# Designing a minibinder against an Hsp20/alpha crystallin family protein

The target is an Hsp20/alpha crystallin family protein from a Calditrichota bacterium.

Target sequence: MTDPKHHSLKPATSTSLQLISPVRADLLPRPRYYLVPEVEIIATAQEILLIIDMPGVPDEWLDVVLDRDQLTVEGIVRMPAEIAANERHFFAFRRQFRIEESIDRRKVSGSFRDGELRIHLPRQDGAKPVKIRIK

Starting binder sequence: MKEELKKIVESLKSKAEKAKKQGIDFDKMSDEELFIIGFDIYAELVSNGIAPRGSNELSVEIGKQFVKFAEELNK

Modelled complex:
Amino acid sequence: MTDPKHHSLKPATSTSLQLISPVRADLLPRPRYYLVPEVEIIATAQEILLIIDMPGVPDEWLDVVLDRDQLTVEGIVRMPAEIAANERHFFAFRRQFRIEESIDRRKVSGSFRDGELRIHLPRQDGAKPVKIRIK
Amino acid sequence: MKEELKKIVESLKSKAEKAKKQGIDFDKMSDEELFIIGFDIYAELVSNGIAPRGSNELSVEIGKQFVKFAEELNK
């Protein structure tokens, strides 16, 4: 199983905040059509888990960006040549989420395999005791 | 045809036939639009647990099979 942090996923504090700006942005496909992917949301006391289905998206064309409280997911699919005209080879799954203040953005992580994107949004440790040391 | 692909294609055919009965006119759609519709149906089936996840190659083949099937519906 591939490392869940291997592909396109960026930490919440990353300054590479553009939705489609990897180091080779001029080589990224420009889709003409967008689909909204299906999403399952699983909430626990410790985290919110997003499960996003984007079949056909290769690892290198997945982009997940958290900019302040906005999480944007985009996965690009290449159409076969026998289906698409020259300048319309691509479509994308794209969806945006507003991330609650209760989420610890520094600990956001994800994994992507076989078109399934899992994004873990851990909650902040709001009420944990803090041990105070007396000098 | 892999057994996995056959099951998925039959589910797509069922959804497409239902859509046609509800008034969707597939013969006015481009192959690109049909391919995308096939992908949208497949993604829904995967998300609902009705169809299994496939590789990227299988997913593309599913879209191609949907285009072919939609052309057959217009005969």

Every structure and outcome here comes from computer prediction, with nothing measured at the bench.

Round 1. Asp40, on the binder's second helix, rests against target Leu35. What's Asp40→Glu likely to do to binding? Likely nothing, so the starting design remains the parent, the best so far on which each swap is made. Glutamate meets the same leucine, and a longer acid presumably offers that hydrophobic side chain nothing new.

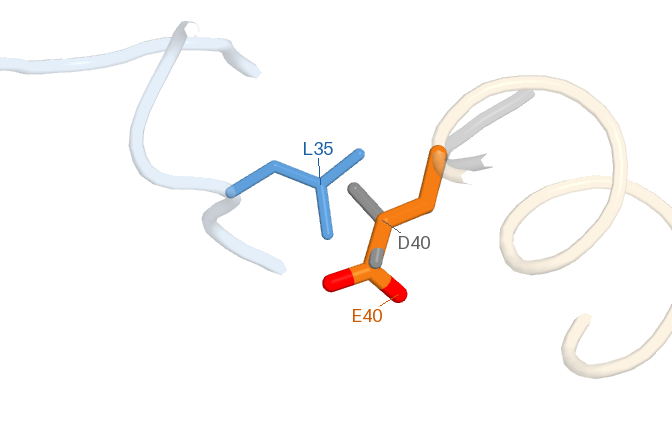
Asp40→Glu is shown beside target Leu35, with the old side chain gray, the new one orange and the target blue. These views use one predicted model apiece and draw its polar contacts as dashes; the text counts only contacts that most of the models share.

Round 2. On the binder's third helix, Val60 touches target Pro80. What's the verdict on Val60→Glu? Highly favourable: predicted binding improves greatly, and this becomes the parent. Glu60 keeps the proline contact, while binder Val46 now reaches target Asp53. No new salt bridge appears, and the contacts don't explain so large a gain.

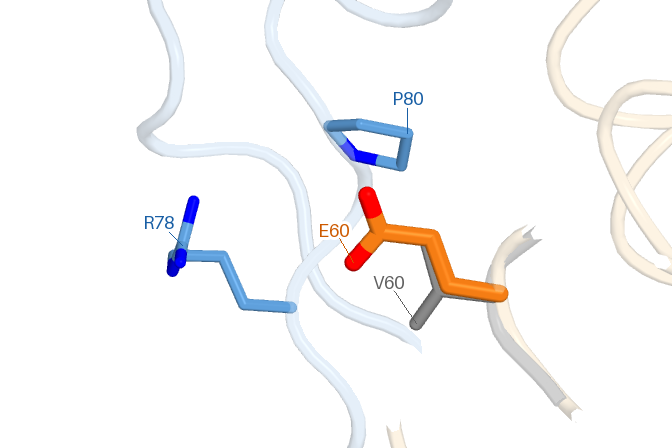
Val60→Glu is shown with target Arg78 and Pro80.

Round 3. Binder Val46, on the second helix, lies against target Asp53. Is Val46→Ile expected to enhance affinity or reduce it? It is expected to enhance it, and the swap is kept. Ile46 touches target Pro55 as well as Asp53, although binder Phe39 loses target Gly56. The extra carbon probably fills space beside the proline ring.

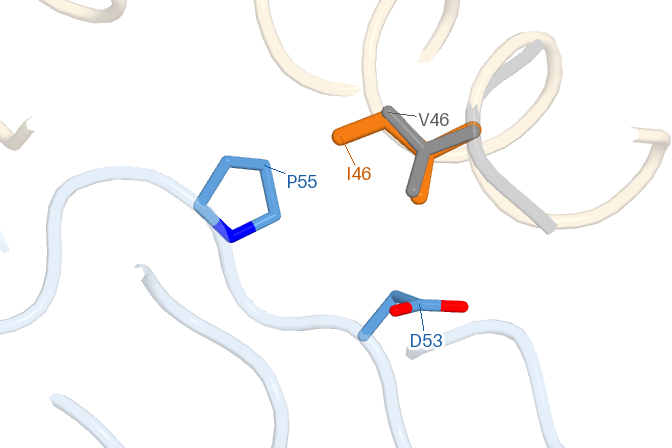
Val46→Ile appears with target Asp53 and Pro55.

Round 4. Phe39, in the middle of the binder's second helix, sits among target Pro55, Val77, Phe91 and Phe93. Does Phe39→Ile do anything to binding at all? Yes, it sharply weakens predicted binding, and the parent stays. Ile39 touches target Leu35 and Phe91 instead. Binder Glu32 loses a hydrogen bond to target Tyr33, and binder Ile46 and Asn56 part from target Asp53 and Gly56, respectively. In this sequence, removing the ring seems to shift how the binder sits.

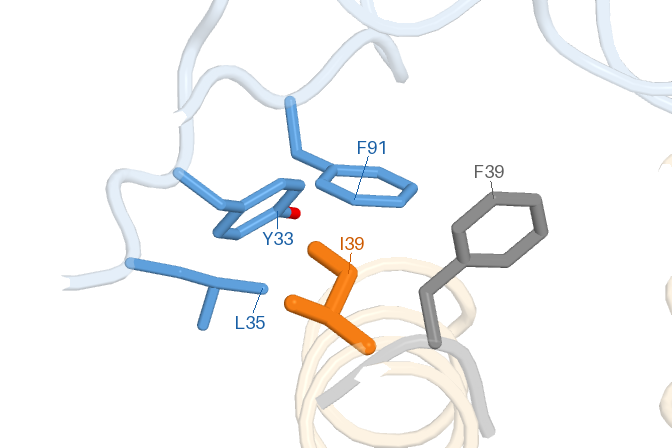
Phe39→Ile is shown with target Tyr33, Leu35 and Phe91, the old binder overlaid on the new pose.

Round 5. Glu44, on the binder's second helix, lies near another negative charge, target Glu38. What would you expect if Glu44→Asp were tested against the target? Expect roughly unchanged binding, and the same parent. Aspartate is shorter but remains close to that glutamate, so any repulsion probably persists.

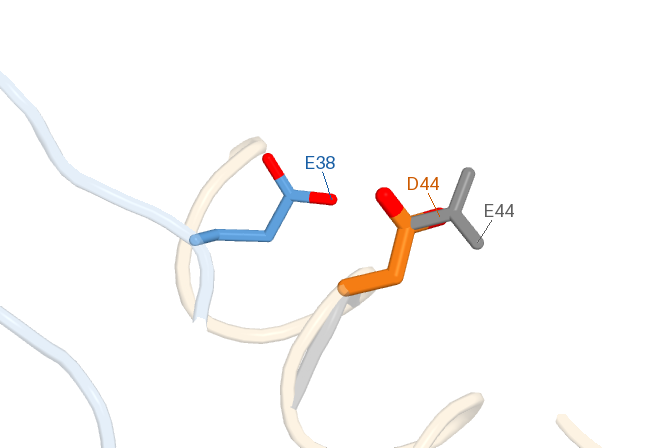
Glu44→Asp is drawn beside target Glu38.

Round 6. Binder Ser14, on the first helix, has no lasting target contact. On the second, Asp31 grazes target Ile83, and Phe39 meets target Pro55, Val77, Phe91 and Phe93. What's Ser14→Lys + Asp31→Lys + Phe39→Ile likely to do to binding? Likely enhance it, and all three swaps pass into the parent. Ile39 now rests on target Pro55 and Phe93. Binder Glu32 gains target Ala85 and Phe91, trading its hydrogen bond to target Tyr33 for one to the Ala85 backbone. Binder Phe35 and Ile36 lose target Phe91 and Tyr33, respectively. Comparison with round 4 suggests that one or both lysines change how isoleucine is accommodated, but neither adds a contact that explains how.

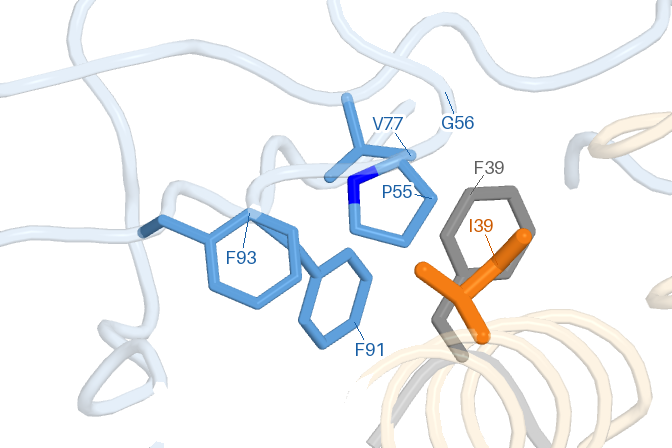
Phe39→Ile appears among target Pro55, Gly56, Val77, Phe91 and Phe93.

Round 7. Lys64, on the binder's third helix, leans on target Pro80 and forms a salt bridge with target Glu82. What's the verdict on Lys64→Ile? Neutral: modelled binding is about the same, and lysine stays. Ile64 keeps only the proline, and binder Glu32 loses its bond to target Ala85. Meanwhile, binder Phe35 and Ile39 gain target Phe91, so added packing may offset the lost polar contacts.

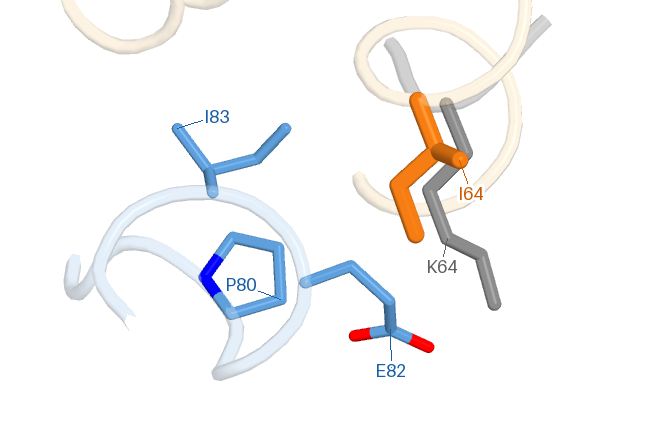
Lys64→Ile is shown with target Pro80, Glu82 and Ile83.

Round 8. Binder Lys64 therefore still touches target Pro80 and Glu82. Is Lys64→Arg expected to raise affinity or lower it? It is expected to do neither, and the parent stands. Arginine preserves both the proline contact and the salt bridge, so the two long, positive side chains apparently do the same job.

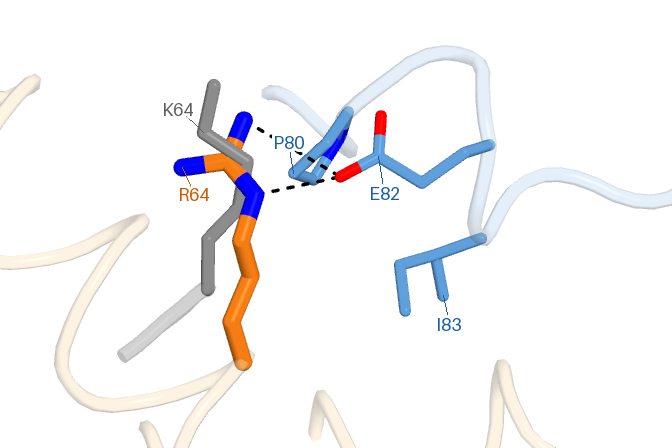
Lys64→Arg is drawn with target Pro80, Glu82 and Ile83.

Round 9. In the current parent, binder Glu44 only brushes target Glu38. Does Glu44→Asp do anything to binding in this setting? Not really: the prediction is neutral, and the swap is left out. Asp44 sits near the target's acid, and as in round 5, changing length without changing charge seems to matter little.

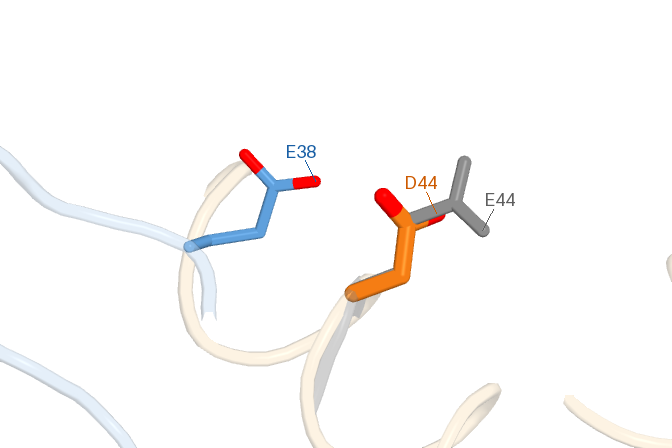
Glu44→Asp appears next to target Glu38.

Round 10. On the binder's second helix, Ile36 contacts target Leu35, Val77, Met79 and Phe91, and Ile39 contacts target Pro55 and Phe93. In the following loop, binder Arg53 forms salt bridges with target Asp53 and Glu116. What would you expect from Ile36→Met + Ile39→Val + Arg53→Phe? Expect much weaker binding, so none is kept. The variant cannot be placed reliably on the target, leaving its contacts unknown. Disturbed packing and the lost charge are both plausible causes.

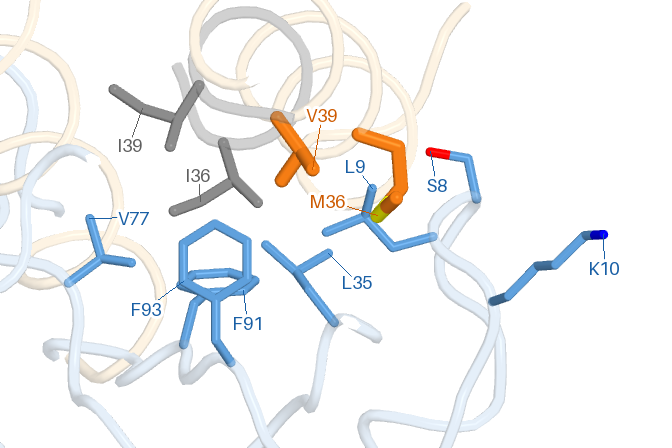
Ile36→Met + Ile39→Val is overlaid on the earlier pose, near target residues including Leu35, Val77, Phe91 and Phe93.

Round 11. Glu32, early in the binder's second helix, nestles among target Met79, Ile83, Ala84 and Phe91, hydrogen bonding to target His89 and the Ala85 backbone. Binder Arg53 pairs with its two acids, while Ala70, on the third helix, has no regular target partner. What's Glu32→Ala + Arg53→Ser + Ala70→Ile likely to do to binding? Likely diminish it, so the parent holds. Ala32 retains only target Met79 and Phe91, Ser53 skims target Asp114, and Ile70 finds no lasting contact. The missing hydrogen bonds and salt bridges probably matter, but their shares cannot be separated.

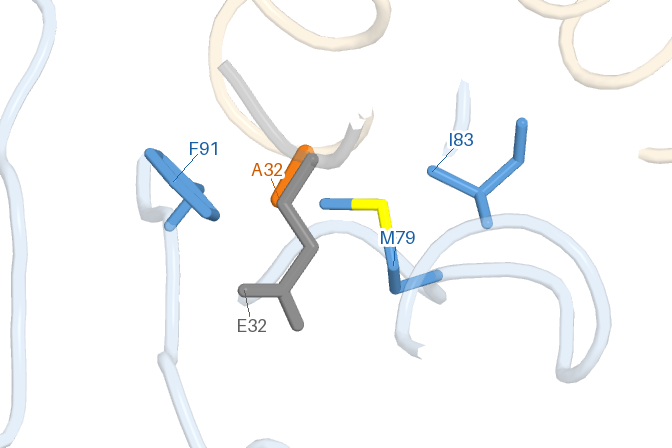
Glu32→Ala is shown with target Met79, Ile83 and Phe91, the old binder overlaid on the new pose.

Round 12. Binder Ile39 touches target Pro55 and Phe93. On the third helix, Ser59 touches that same proline and Glu60 touches target Pro80. What's the verdict on Ile39→Tyr + Ser59→Ala + Glu60→Thr? Very unfavourable, with far weaker predicted binding, and the set is dropped. Tyr39 adds target Gly56, Val77 and Phe91, and Ala59 and Thr60 keep their prolines, but binder Glu32 loses its bond to target Ala85. Round 2 makes the removal of Glu60 a suspect, though no swap is isolated here.

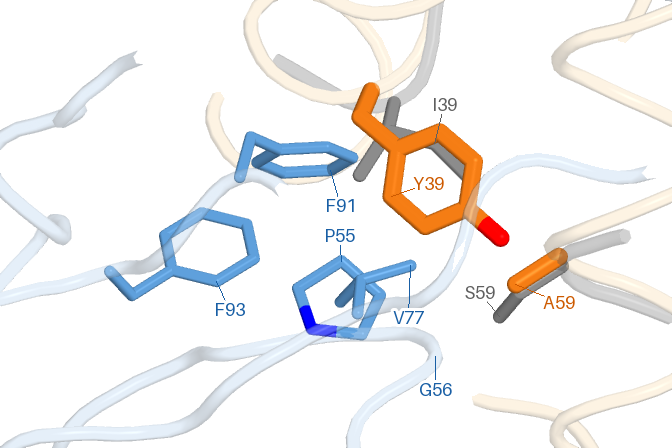
Ile39→Tyr + Ser59→Ala appears with target Pro55, Gly56, Val77, Phe91 and Phe93.

Round 13. The binder's loop residue Arg53 bridges target Asp53 and Glu116. Is Arg53→Ile, on its own, expected to enhance affinity or reduce it? It is expected to reduce it greatly, and arginine stays. Isoleucine lies against target Asp114, Gly115 and Glu116 but cannot form salt bridges. A hydrophobic group is probably a poor substitute for a positive charge in this acidic patch.

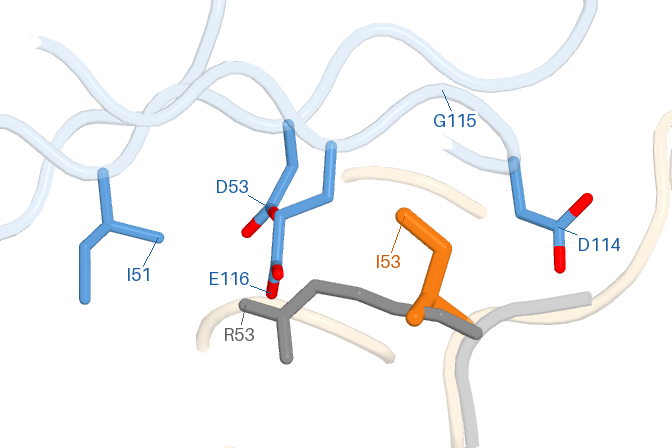
Arg53→Ile is drawn with target Ile51, Asp53, Asp114, Gly115 and Glu116.

Round 14. Binder Asp40 now scarcely reaches target Leu35, binder Arg53 holds its salt bridges, and Val67, on the third helix, meets target Ile83. Does Asp40→Tyr + Arg53→Phe + Val67→Tyr do anything to binding at all? Yes, it severely weakens computed binding, and the parent remains. No trustworthy arrangement of the complex emerges. Losing arginine could be enough, judging by round 13, though the bulky tyrosines may contribute.

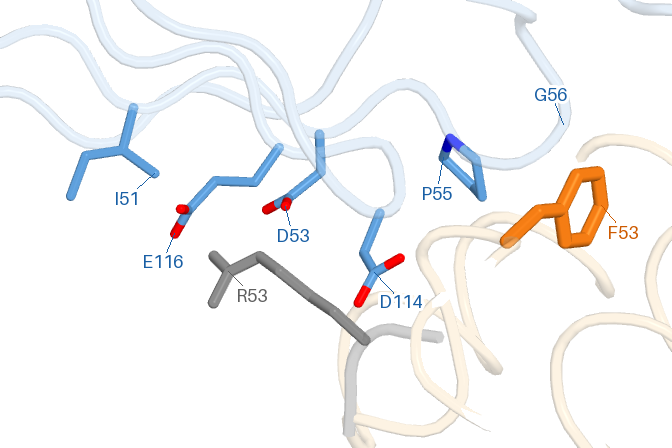
Arg53→Phe is overlaid on the earlier pose, near target residues including Asp53, Asp114 and Glu116.

Round 15. Ala43, on the binder's second helix, tucks against target Pro55 and Phe93. What would you expect if Ala43→His were applied? Expect weaker binding, so alanine is retained. Histidine adds target Pro37, Glu38 and Asp53, with a hydrogen bond to the Glu38 backbone. However, binder Ser59 loses target Pro55, and binder Glu32 loses packing against target Ala85 and Phe91. The larger side chain may gain local contacts at the expense of the overall fit.

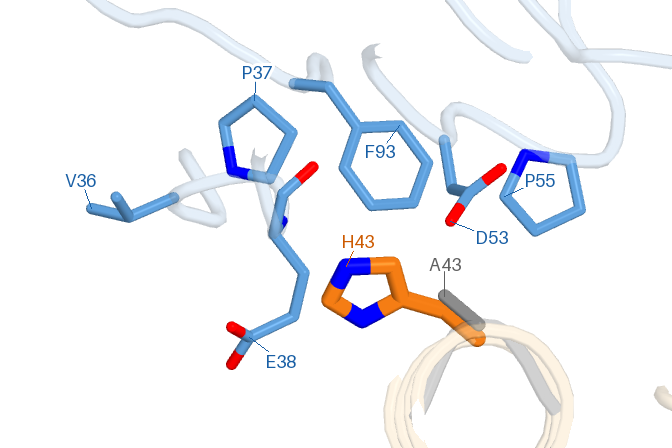
Ala43→His appears among target Val36, Pro37, Glu38, Asp53, Pro55 and Phe93.

Round 16. Binder Ile39 and Ala43 share target Pro55 and Phe93, while Ser47, further along the helix, touches target Glu38. What's Ile39→Phe + Ala43→Leu + Ser47→Asn likely to do to binding? Likely diminish it greatly, and the parent is unchanged. Phe39 adds target Gly56, Val77 and Phe91, Leu43 adds target Pro37, Glu38 and Asp53, and Asn47 keeps its partner. Binder Glu32 loses target Ile83 and Phe91, and binder Ile36 loses target Val77. Bulk at position 43 may again disturb the fit, although the other swaps could share the blame.

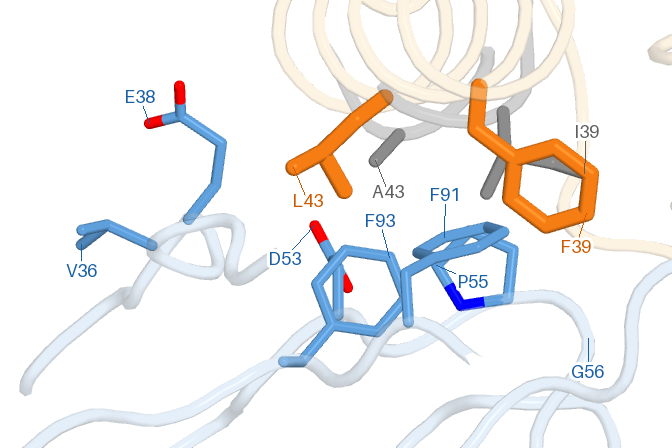
Ala43→Leu + Ile39→Phe is shown with target residues including Glu38, Asp53, Pro55, Phe91 and Phe93.

Round 17. Binder Ile36 fits among target Leu35, Val77, Met79 and Phe91. What's the verdict on Ile36→Tyr? Unfavourable, with weaker predicted binding, so isoleucine stays. Tyrosine keeps target Leu35 and Phe91 but loses Val77 and Met79. Its flat, polar-tipped ring probably matches this hydrophobic patch less well than a compact, branched side chain.

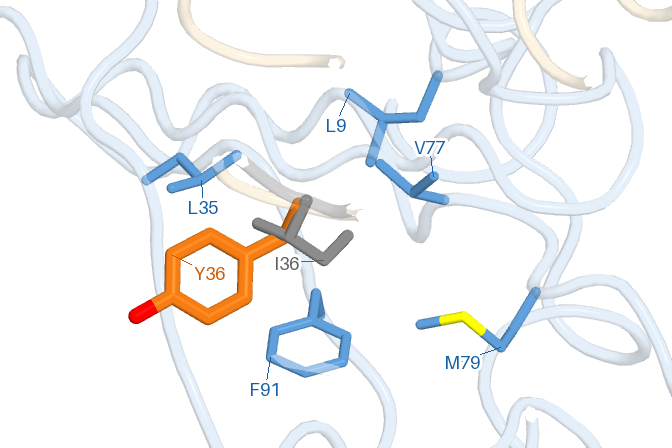
Ile36→Tyr is drawn with target Leu9, Leu35, Val77, Met79 and Phe91.

The best design overall comes from round 6. It carries Ser14→Lys + Asp31→Lys + Phe39→Ile + Val46→Ile + Val60→Glu and is predicted to bind far better than the start, through a confidently modelled interface.

Final binder sequence: MKEELKKIVESLKKKAEKAKKQGIDFDKMSKEELFIIGIDIYAELISNGIAPRGSNELSEEIGKQFVKFAEELNK

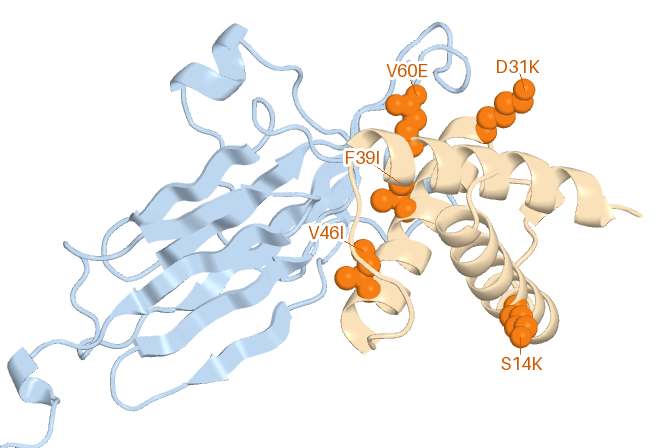
The final complex has the target in pale blue and the binder in pale orange, with side chains that differ from the start as orange spheres.

So what does this target want from a binder? The predictions favor a hydrophobic face on the second helix. Binder Phe35 and Ile36 cover the region around target Met79, while binder Ile39, Tyr42, Ala43 and Ile46 surround target Pro55. Isoleucine is preferred to tyrosine at binder position 36 and to valine at 46, and position 43 does best small. Position 39 depends on context, with isoleucine favored only alongside the lysine swaps at 14 and 31.

Around that face, the predictions favor charged binder residues: Arg53 against target Asp53 and Glu116, Glu60 beside target Pro80, and probably Glu32 bonding to target Ala85 and His89. Binder position 64 can give up its salt bridge, and positions 40 and 44 accept either acid. The changes to avoid are removing the charge at binder position 53, enlarging 43 and putting tyrosine at 36, even when the new side chain touches more of the target, as the larger ones at 43 do.